An arginine on a strand of the target stands out at this site, flanked by acidic side chains and lying near a helix that carries two phenylalanines. The target is an antibiotic biosynthesis monooxygenase from Euryarchaeota, possibly a single domain of it, and the binder is a nanobody. Every structure and binding effect described here is inferred by computation, not observed in an experiment.

Target sequence: MIREGVIFAFGYFTVNAGREEQFLEKWQQFAQWTLNHAKGARWMYIVRDNDDPRLFVAFGPWESQESIAEWRQSSKFRAAFAELSALCDRIEEGTMTEVNHVKR

Starting nanobody: QVQLQESGGGLVQAGGSLRLSCAASGRTDSLKEMGWFRQAPGKEREFVAAINLFGDVTYDADSVKGRFAISRDNAKNTVYLQMNSLKPEDTAVYYCAALRAYYKDVKEENVDYWGQGTQVTVSS

The predicted pose of the binder on its target:
Amino acid sequence: MIREGVIFAFGYFTVNAGREEQFLEKWQQFAQWTLNHAKGARWMYIVRDNDDPRLFVAFGPWESQESIAEWRQSSKFRAAFAELSALCDRIEEGTMTEVNHVKR
Amino acid sequence: QVQLQESGGGLVQAGGSLRLSCAASGRTDSLKEMGWFRQAPGKEREFVAAINLFGDVTYDADSVKGRFAISRDNAKNTVYLQMNSLKPEDTAVYYCAALRAYYKDVKEENVDYWGQGTQVTVSS
């Protein structure tokens, strides 16, 4: 069992040209629901690529791989994914484990 | 890795029906989309249908719209292609495809895993 590193959920989104604002509104609504209701979600960021304004990366730490799996199987996740995918040309998502970090 | 196993191909009379199945095994939690391509003799492999594995949204090529339906079994990593009103021009090797990302328009170069293919022959 690996418990040294923080587990992150990641999403990479290529949004339909001209649909970026609508995508962000839907993403924000789903992210807020996740933080309020999903077990193990801690915080979430979404960032946009400085060179291609259609590319977004969302990420955040979770308490465990199991909590991410439960979230992904929820009816709310499935409904949100359908809404977000309708606004995207491509979505890639997965989990990653922290292998190192530094602080001041 | 992911392995794909097709079944259900065969010979059928025009106007008939077949159901193809594709079972995925291995690291299937990485899969986001599955679907079918087909290749007729002397032609390029072409898209037939795909299904998003989280939202169950389906997409099908114009040439099969209304005749073919893709679906999946939620409890298993298996997708199905129900083929109705079959025509001789549907004769091809049908390949299961699996993708680790969602694509609005699935293309051959986007496919991460292929099955071995199953022959469908529609006689007139």
């Amino acid at each position: 069992m690996i418990r040294e590193g923080v587990i992150f959920a990641f999403g990479y989104f290529t949004v339909n040209a001209g649909r970026e604002e609508q995508f962000l509104e839907k993403w924000q609504q789903f992210a807020q629901w996740t933080l309020n209701h999903a077990k193990g979600a801690r915080w979430m960021y979404i960032v946009r690529d400085n060179d291609d304004p259609r590319l977004f990366v969302a990420f955040g730490p979770w308490e465990s791989q199991e909590s991410i799996a439960e979230w992904r199987q929820s009816s709310k996740f499935r409904a949100a994914f359908a809404e977000l995918s309708a606004l995207c040309d491509r979505i890639e998502e997965g989990t990653m484990t922290e292998v190192n970090h530094v602080k001041r | 890795q992911v392995q794909l196993q097709e079944s259900g191909g065969g010979l059928v009379q025009a106007g008939g029906s077949l159901r193809l199945s594709c079972a995925a095994s291995g690291r299937t939690d990485s899969l986001k989309e599955m679907g079918w391509f087909r290749q007729a003799p002397g032609k390029e492999r072409e898209f037939v249908a795909a299904i998003n594995l989280f939202g169950d949204v389906t997409y099908d090529a114009d040439s099969v719209k209304g005749r073919f339906a893709i679906s999946r079994d939620n409890a298993k990593n298996t997708v199905y292609l129900q083929m109705n009103s079959l025509k001789p021009e549907d004769t091809a090797v049908y390949y299961c495809a699996a993708l680790r990302a969602y694509y609005k328009d699935v293309k051959e170069e986007n496919v991460d895993y292929w099955g071995q293919g199953t022959q469908v022959t529609v006689s007139s």

Numbering runs sequentially along each chain, without an antibody scheme. At the start, the binder's CDR3 lies along target strand residues D89 to E93, CDR2 meets the helix around target F81, and CDR1 reaches target E93. All edits are to the binder, and each step is compared with the parent sequence, the best design up to that point.

## Step 1: Positions 102 and 103

In CDR3, Y102 packs against target S85, R90 and I91 and forms a backbone-to-backbone hydrogen bond with I91. Y103 lies against R90 and hydrogen-bonds to it. What does Y102V/Y103H do?

Prediction: Affinity decreases sharply in the model, which finds no reliable bound arrangement. Both replacements are smaller and probably cover the strand less well, though their effects cannot be separated.

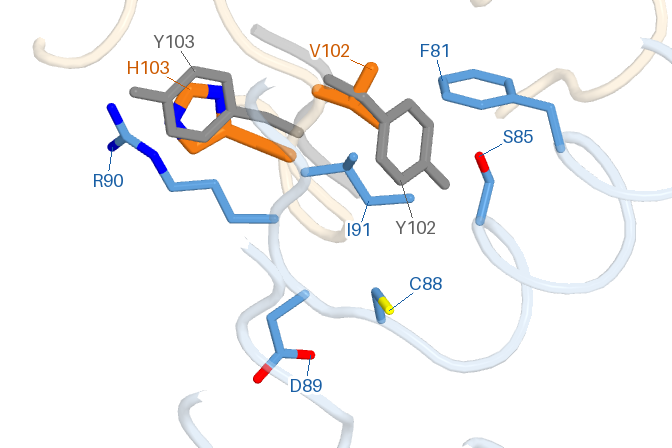
Y102V/Y103H near target S85, R90 and I91, with old side chains in gray, new ones in orange and target residues in blue. Each close-up shows one of several predicted models, with close polar atoms joined by dashes; only those that persist from model to model count as bonds in the text.

## Step 2: Position 101

A101, in CDR3, rests against target E92. How does A101G fare?

Prediction: The edit is predicted to be strongly deleterious, and the complex cannot be modelled with confidence. Glycine removes a methyl group and frees the backbone, which may unsettle the loop where it meets the strand.

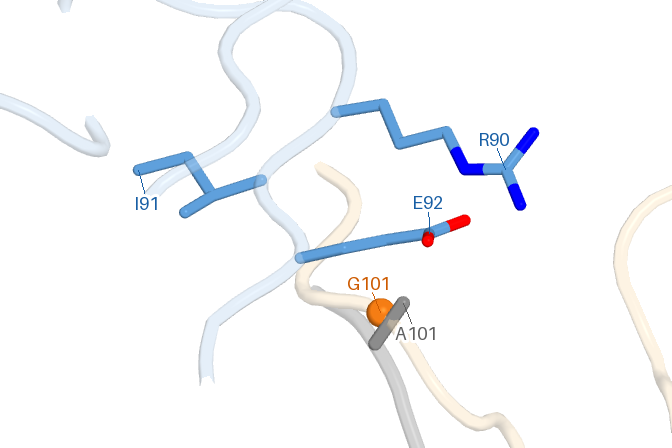
A101G beside target R90, I91 and E92.

## Step 3: Positions 32 and 102

K32, in CDR1, packs against target E93 and forms a salt bridge with it, while Y102 touches target S85, R90 and I91. What follows from K32N/Y102W?

Prediction: Modelled affinity increases, and this becomes the parent sequence. W102 keeps the tyrosine's contacts and adds target F81 and C88, whereas N32 only grazes E93. Elsewhere, binder R100 gains a salt bridge with target E92, A101 meets R90, F54 packs on R78, and N52 leaves F81. The broader ring plausibly fills the space between helix and strand, but neither edit is tested alone.

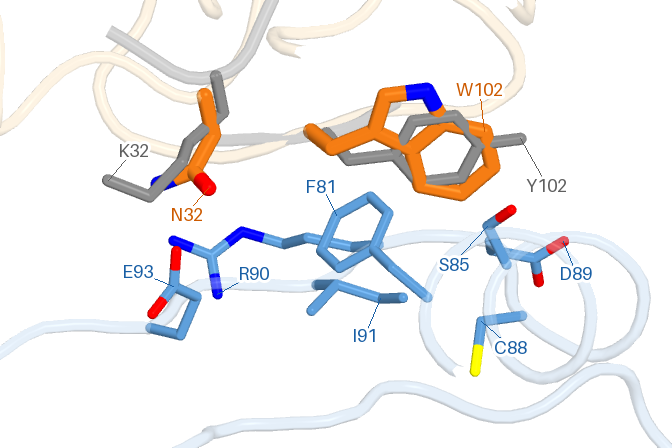
K32N/Y102W with target F81, S85, C88, R90, I91 and E93.

## Step 4: Position 29

D29, in CDR1, has no consistent contact with the target. What is the effect of D29F?

Prediction: The variant is less likely to bind, by the model. F29 finds no lasting partner either, so the contacts do not explain the decline.

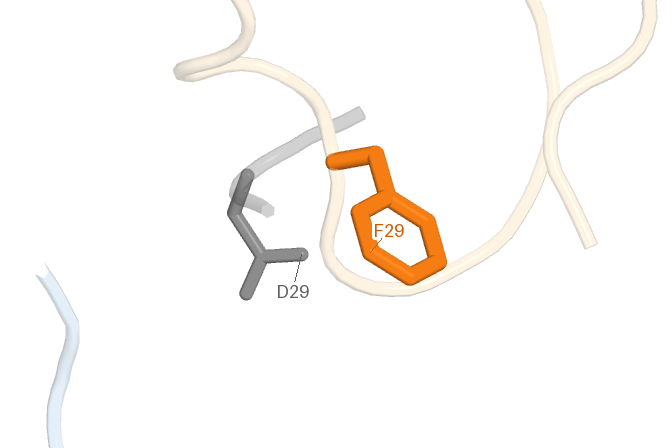
D29F, with the old binder overlaid on the new pose and no target residue near enough to draw.

## Step 5: Position 101

A101 now sits against both target R90 and E92. How does the site respond to A101K?

Prediction: Computed affinity decreases steeply, and no dependable pose emerges. Lysine could in principle pair with E92, but it may be too long for this spot and would bring positive charge near R90.

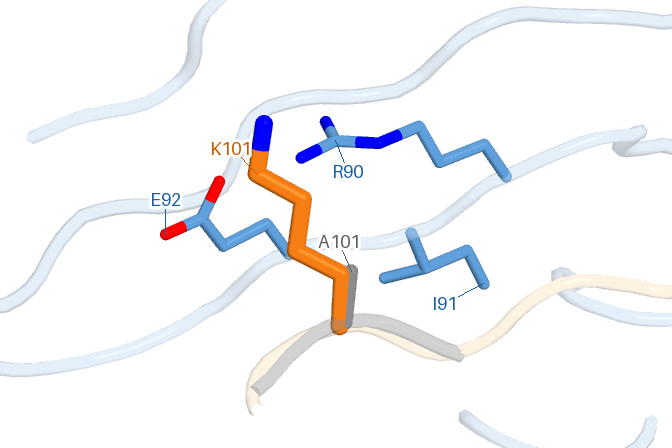
A101K overlaid on the parent's pose, by target R90, I91 and E92.

## Step 6: Positions 103 and 104

Y103 packs on and hydrogen-bonds to target R90. K104, next in CDR3, holds target D89 through packing, a salt bridge and a hydrogen bond between backbones. What does Y103W/K104Y do?

Prediction: The pair is predicted to be highly deleterious, leaving the binder's placement uncertain. The tyrosine hydroxyl at 103 and the charge at 104 both disappear as bulk is added, and any of these changes could contribute.

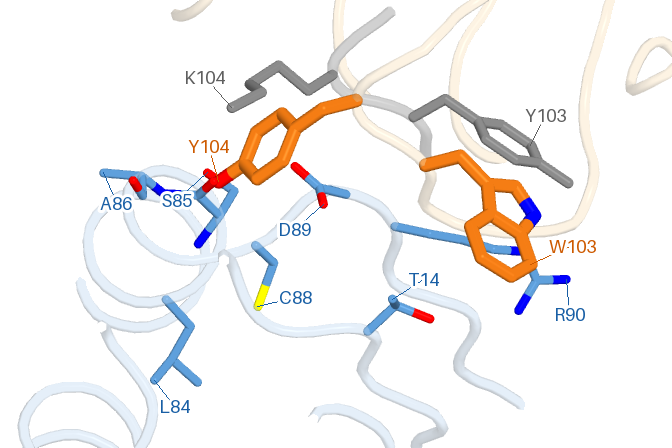
Y103W/K104Y overlaid on the parent's pose, near target C88, D89 and R90.

## Step 7: Position 101

In the current parent sequence, which carries N32 and W102, A101 touches target R90 and E92. How does A101G fare in this setting?

Prediction: Binding is again far less likely, by the model. G101 merely brushes target I91 and E92, and binder R100 loses its salt bridge with E92. The methyl group seems to help seat this stretch of the loop.

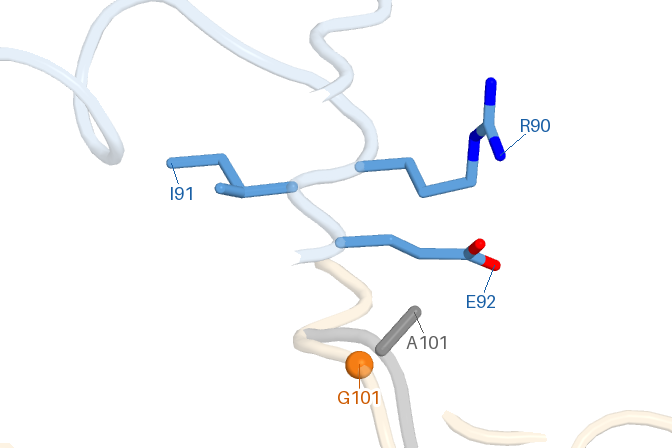
A101G next to target R90, I91 and E92.

## Step 8: Positions 101 and 102

A101 contacts target R90 and E92, and W102 spans target F81, S85, C88, R90 and I91. What comes of A101M/W102L?

Prediction: Expected affinity decreases greatly, with no convincing complex. Methionine may crowd the strand while leucine underfills the tryptophan's space, but this step cannot apportion the loss.

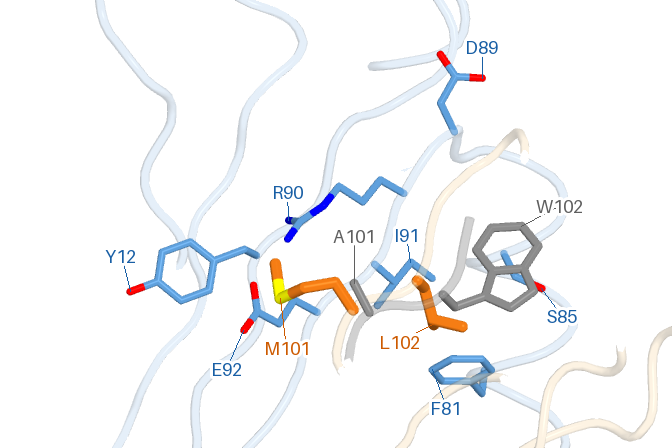
A101M/W102L overlaid on the parent's pose, among target F81, S85, R90, I91 and E92.

## Step 9: Positions 101 and 103

A101 and Y103 both pack on target R90, with A101 also touching E92 and Y103 adding a hydrogen bond to R90. What about A101L/Y103V?

Prediction: A strongly deleterious effect is predicted, and the model settles on no clear pose. Leucine may be too bulky at 101, and valine offers R90 neither a ring nor a hydroxyl. Either could be responsible.

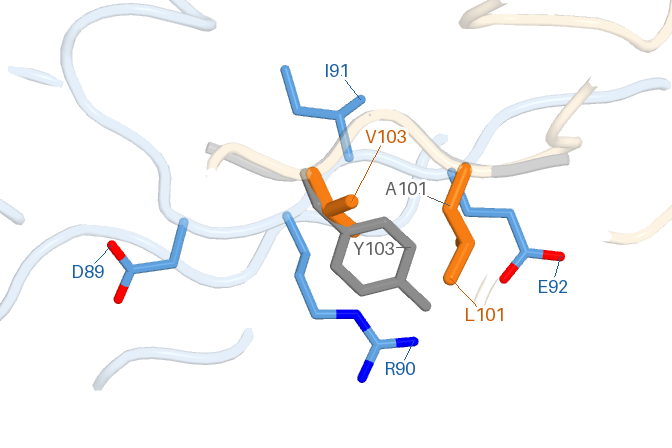
A101L/Y103V along target D89, R90, I91 and E92.

## Step 10: Position 102

W102 touches target F81 and S85 on the helix, along with C88, R90 and I91. What does W102L do by itself?

Prediction: Modelled affinity decreases sharply, and no trustworthy pose remains. Hydrophobic character alone is apparently insufficient; the position seems to need a broad, flat ring.

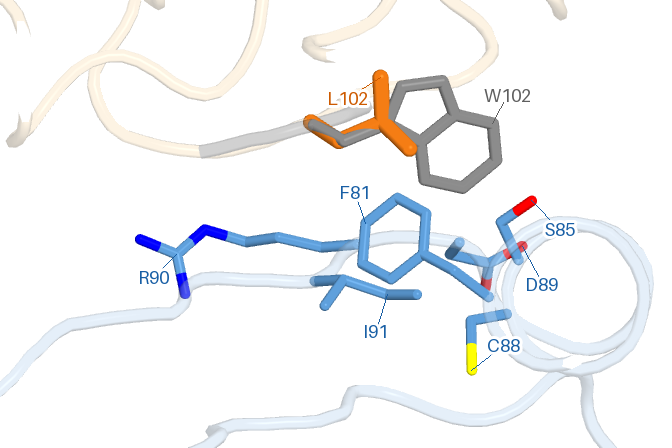
W102L amid target F81, S85, C88, R90 and I91.

## Step 11: Positions 53 and 104

L53, in CDR2, makes only faint contact with target E93. K104 has packing, a salt bridge and a backbone hydrogen bond with target D89. How does L53Y/K104Y compare?

Prediction: This variant is much less likely to bind, by the model. Y53 gains a hydrogen bond to target Q73, but Y104 retains only the backbone bond, and binder W102 no longer packs on R90. A looser hold on the strand may outweigh the new bond, although neither edit is isolated.

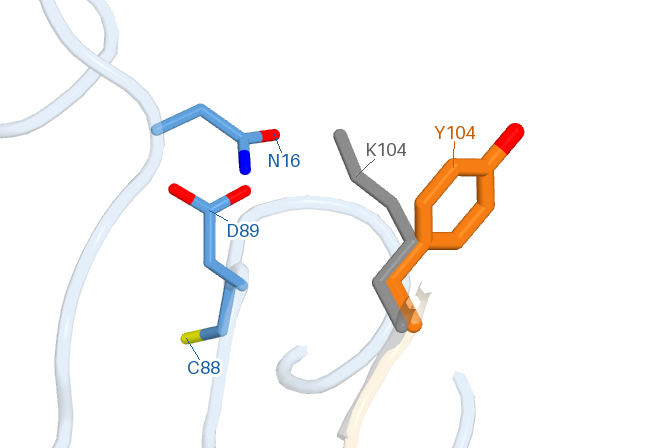
The K104Y edit near target N16, C88 and D89.

## Step 12: Position 103

Y103 both lies against target R90 and hydrogen-bonds to it. What happens with Y103L?

Prediction: The edit is predicted to be deleterious. L103 still packs on R90 but cannot make the side-chain hydrogen bond. This suggests that packing does part of the job, and that tyrosine's polar tip or aromatic face adds to it.

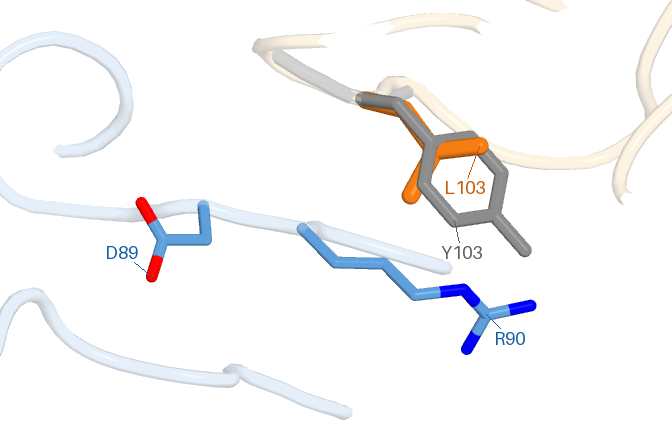
Y103L beside target D89 and R90.

## Step 13: Position 102

Besides its packing between helix and strand, W102 shares a backbone hydrogen bond with target I91. What is the result of W102R?

Prediction: There is a large decrease in computed affinity, and the binder has no well-defined placement. Arginine is large but flexible and charged, probably a poor match for target F81 and I91 and for the like charge of R90.

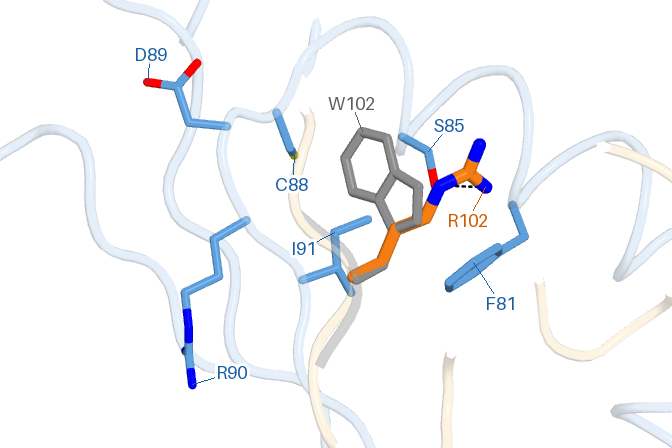
W102R with target F81, S85, R90 and I91.

## Step 14: Position 55

G55, in CDR2, makes no regular contact with the target. What does G55S change?

Prediction: The edit is predicted to be strongly beneficial and joins the parent sequence. S55 packs against target F81 and A82. Binder F54 gains contact with target E93 and stops packing on R78, and the salt bridge from binder R100 to E92 drops away. A small side chain likely fills a gap against the helix and may also steady the loop.

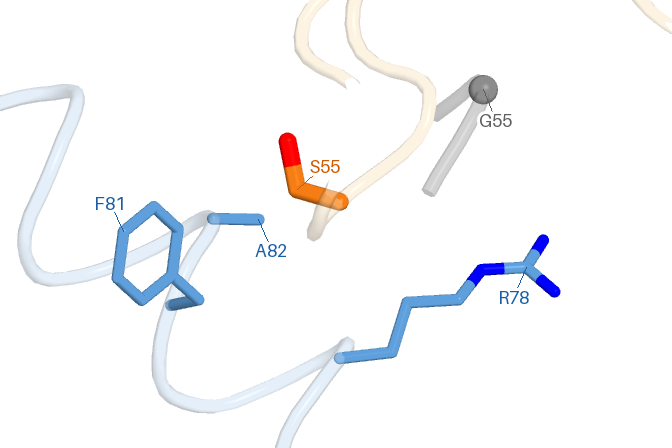
G55S near target R78, F81 and A82, with the old binder overlaid on the new pose.

## Step 15: Position 104

In this parent sequence, K104 packs on target D89 and bonds to it backbone to backbone, without a salt bridge. How does K104N fare?

Prediction: The edit is neutral in the model, so K104 stays. N104 preserves both contacts and adds another hydrogen bond to D89. A positive charge therefore seems dispensable here, at least with a polar replacement that keeps the packing and the backbone bond.

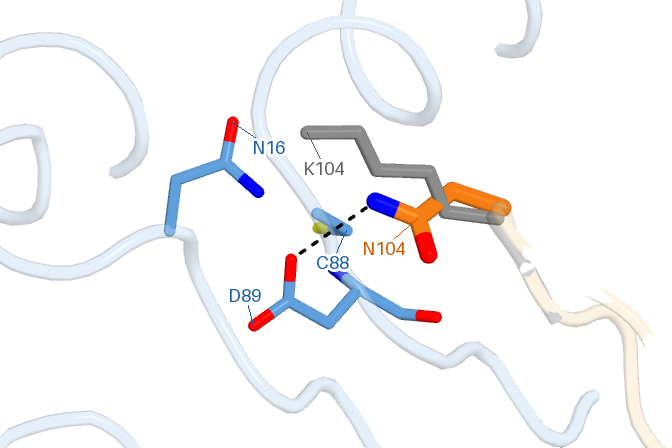
K104N by target N16, C88 and D89.

## Step 16: Positions 102 and 104

W102 now packs on target S85, C88, R90 and I91, and K104 on D89. Their backbones bond to I91 and D89, respectively. What does W102Y/K104P do?

Prediction: Expected affinity decreases markedly. Y102 keeps S85 and I91, including the backbone bond, but loses C88 and R90. P104 still touches D89 but loses its hydrogen bond, consistent with proline having no amide hydrogen to donate. Both losses may matter.

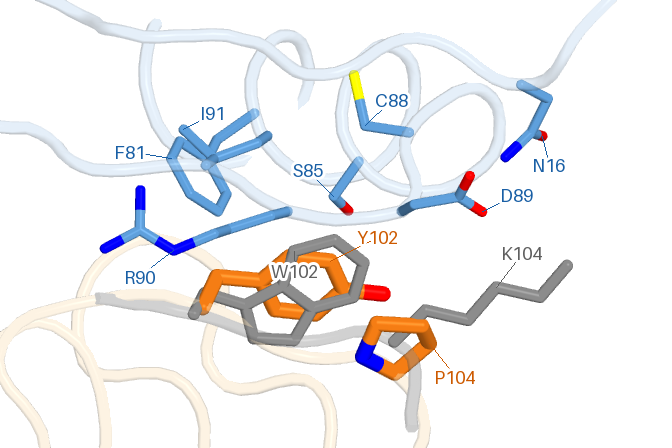
W102Y/K104P with target S85, C88, D89, R90 and I91.

## Step 17: Position 54

F54, in CDR2, packs against target F77, F81 and E93. What is the effect of F54L?

Prediction: Binding is more likely, by the model, and L54 enters the parent sequence. Leucine touches the same target residues, so the contacts alone do not account for the gain. Its smaller, branched side chain may simply fit the two phenylalanines more comfortably.

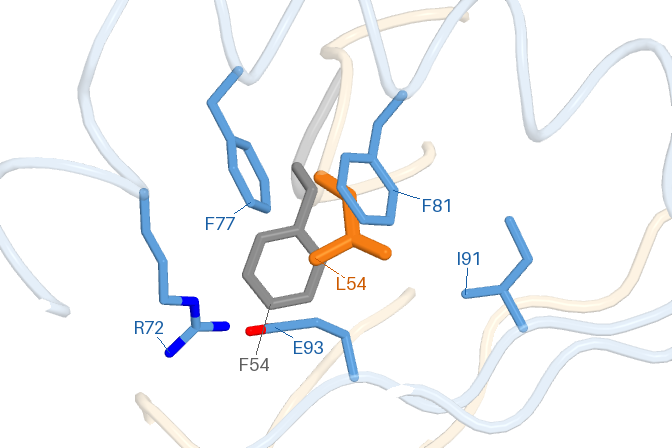
F54L among target F77, F81 and E93.

## Step 18: Position 29

The backbone of D29 now forms a hydrogen bond to target R72. What follows from D29N?

Prediction: Modelled affinity is essentially unchanged, and D29 is kept. N29 has no persistent target contact, which suggests that the bond to R72 contributes little.

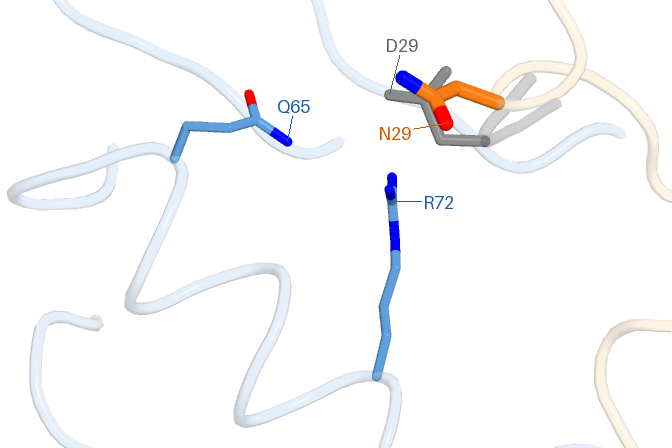
D29N near target Q65 and R72.

## Step 19: Position 32

N32 packs on target E93 and hydrogen-bonds to its backbone. How does N32F fare?

Prediction: The edit is predicted to be severely deleterious, with no reliable bound structure. Phenylalanine cannot make the side-chain hydrogen bond, and its ring probably suits the acidic E93 less well than asparagine or the original lysine.

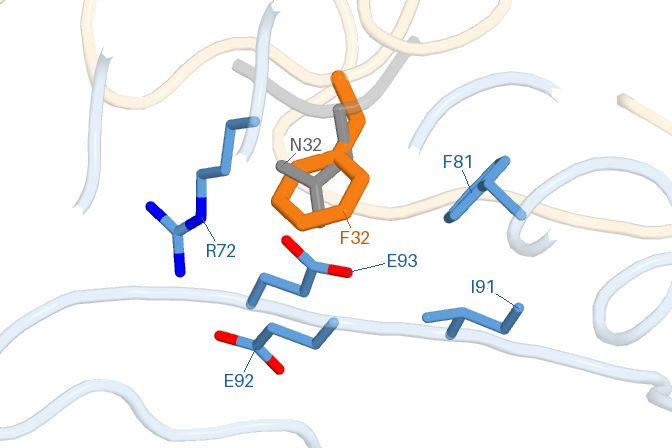
N32F near target R72, F81, E92 and E93.

## The resulting design

The best design overall comes from step 17 and carries K32N/F54L/G55S/Y102W. By the model, it is far more likely to bind than the starting nanobody, and its interface is predicted with confidence.

Final nanobody: QVQLQESGGGLVQAGGSLRLSCAASGRTDSLNEMGWFRQAPGKEREFVAAINLLSDVTYDADSVKGRFAISRDNAKNTVYLQMNSLKPEDTAVYYCAALRAWYKDVKEENVDYWGQGTQVTVSS

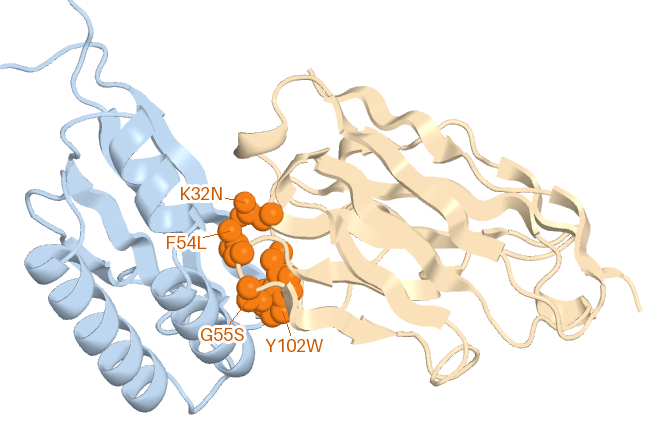
The whole final complex, with the target in pale blue, the binder in pale orange and side chains that differ from the start as orange spheres.

## What the predictions favor

Along the target strand, the predictions favor a CDR3 with backbone hydrogen bonds to D89 and I91 and closely fitted side chains. Binder position 101 prefers alanine against target R90 and E92. Position 102 calls for a large aromatic ring by target S85, C88, R90 and I91, with tryptophan in the best design. Position 103 does best with tyrosine, which both packs on and bonds to R90, while 104 accepts lysine or asparagine at D89.

At the target helix, the model prefers leucine at binder position 54 against F77 and F81, and serine at 55 against F81 and A82. Position 32 suits a polar side chain facing target E93. In the final complex, binder N52 also hydrogen-bonds to target S85, and binder D56 and R100 form salt bridges with target R78 and E92, though no edit tests these three positions.

The predictions argue against glycine or lysine at 101, leucine or arginine at 102, leucine at 103, and phenylalanine at 29 or 32. Bulky hydrophobic residues at 101, other replacements at 103, tyrosine at 53, and tyrosine or proline at 104 also look unfavorable, but that evidence comes only from paired edits.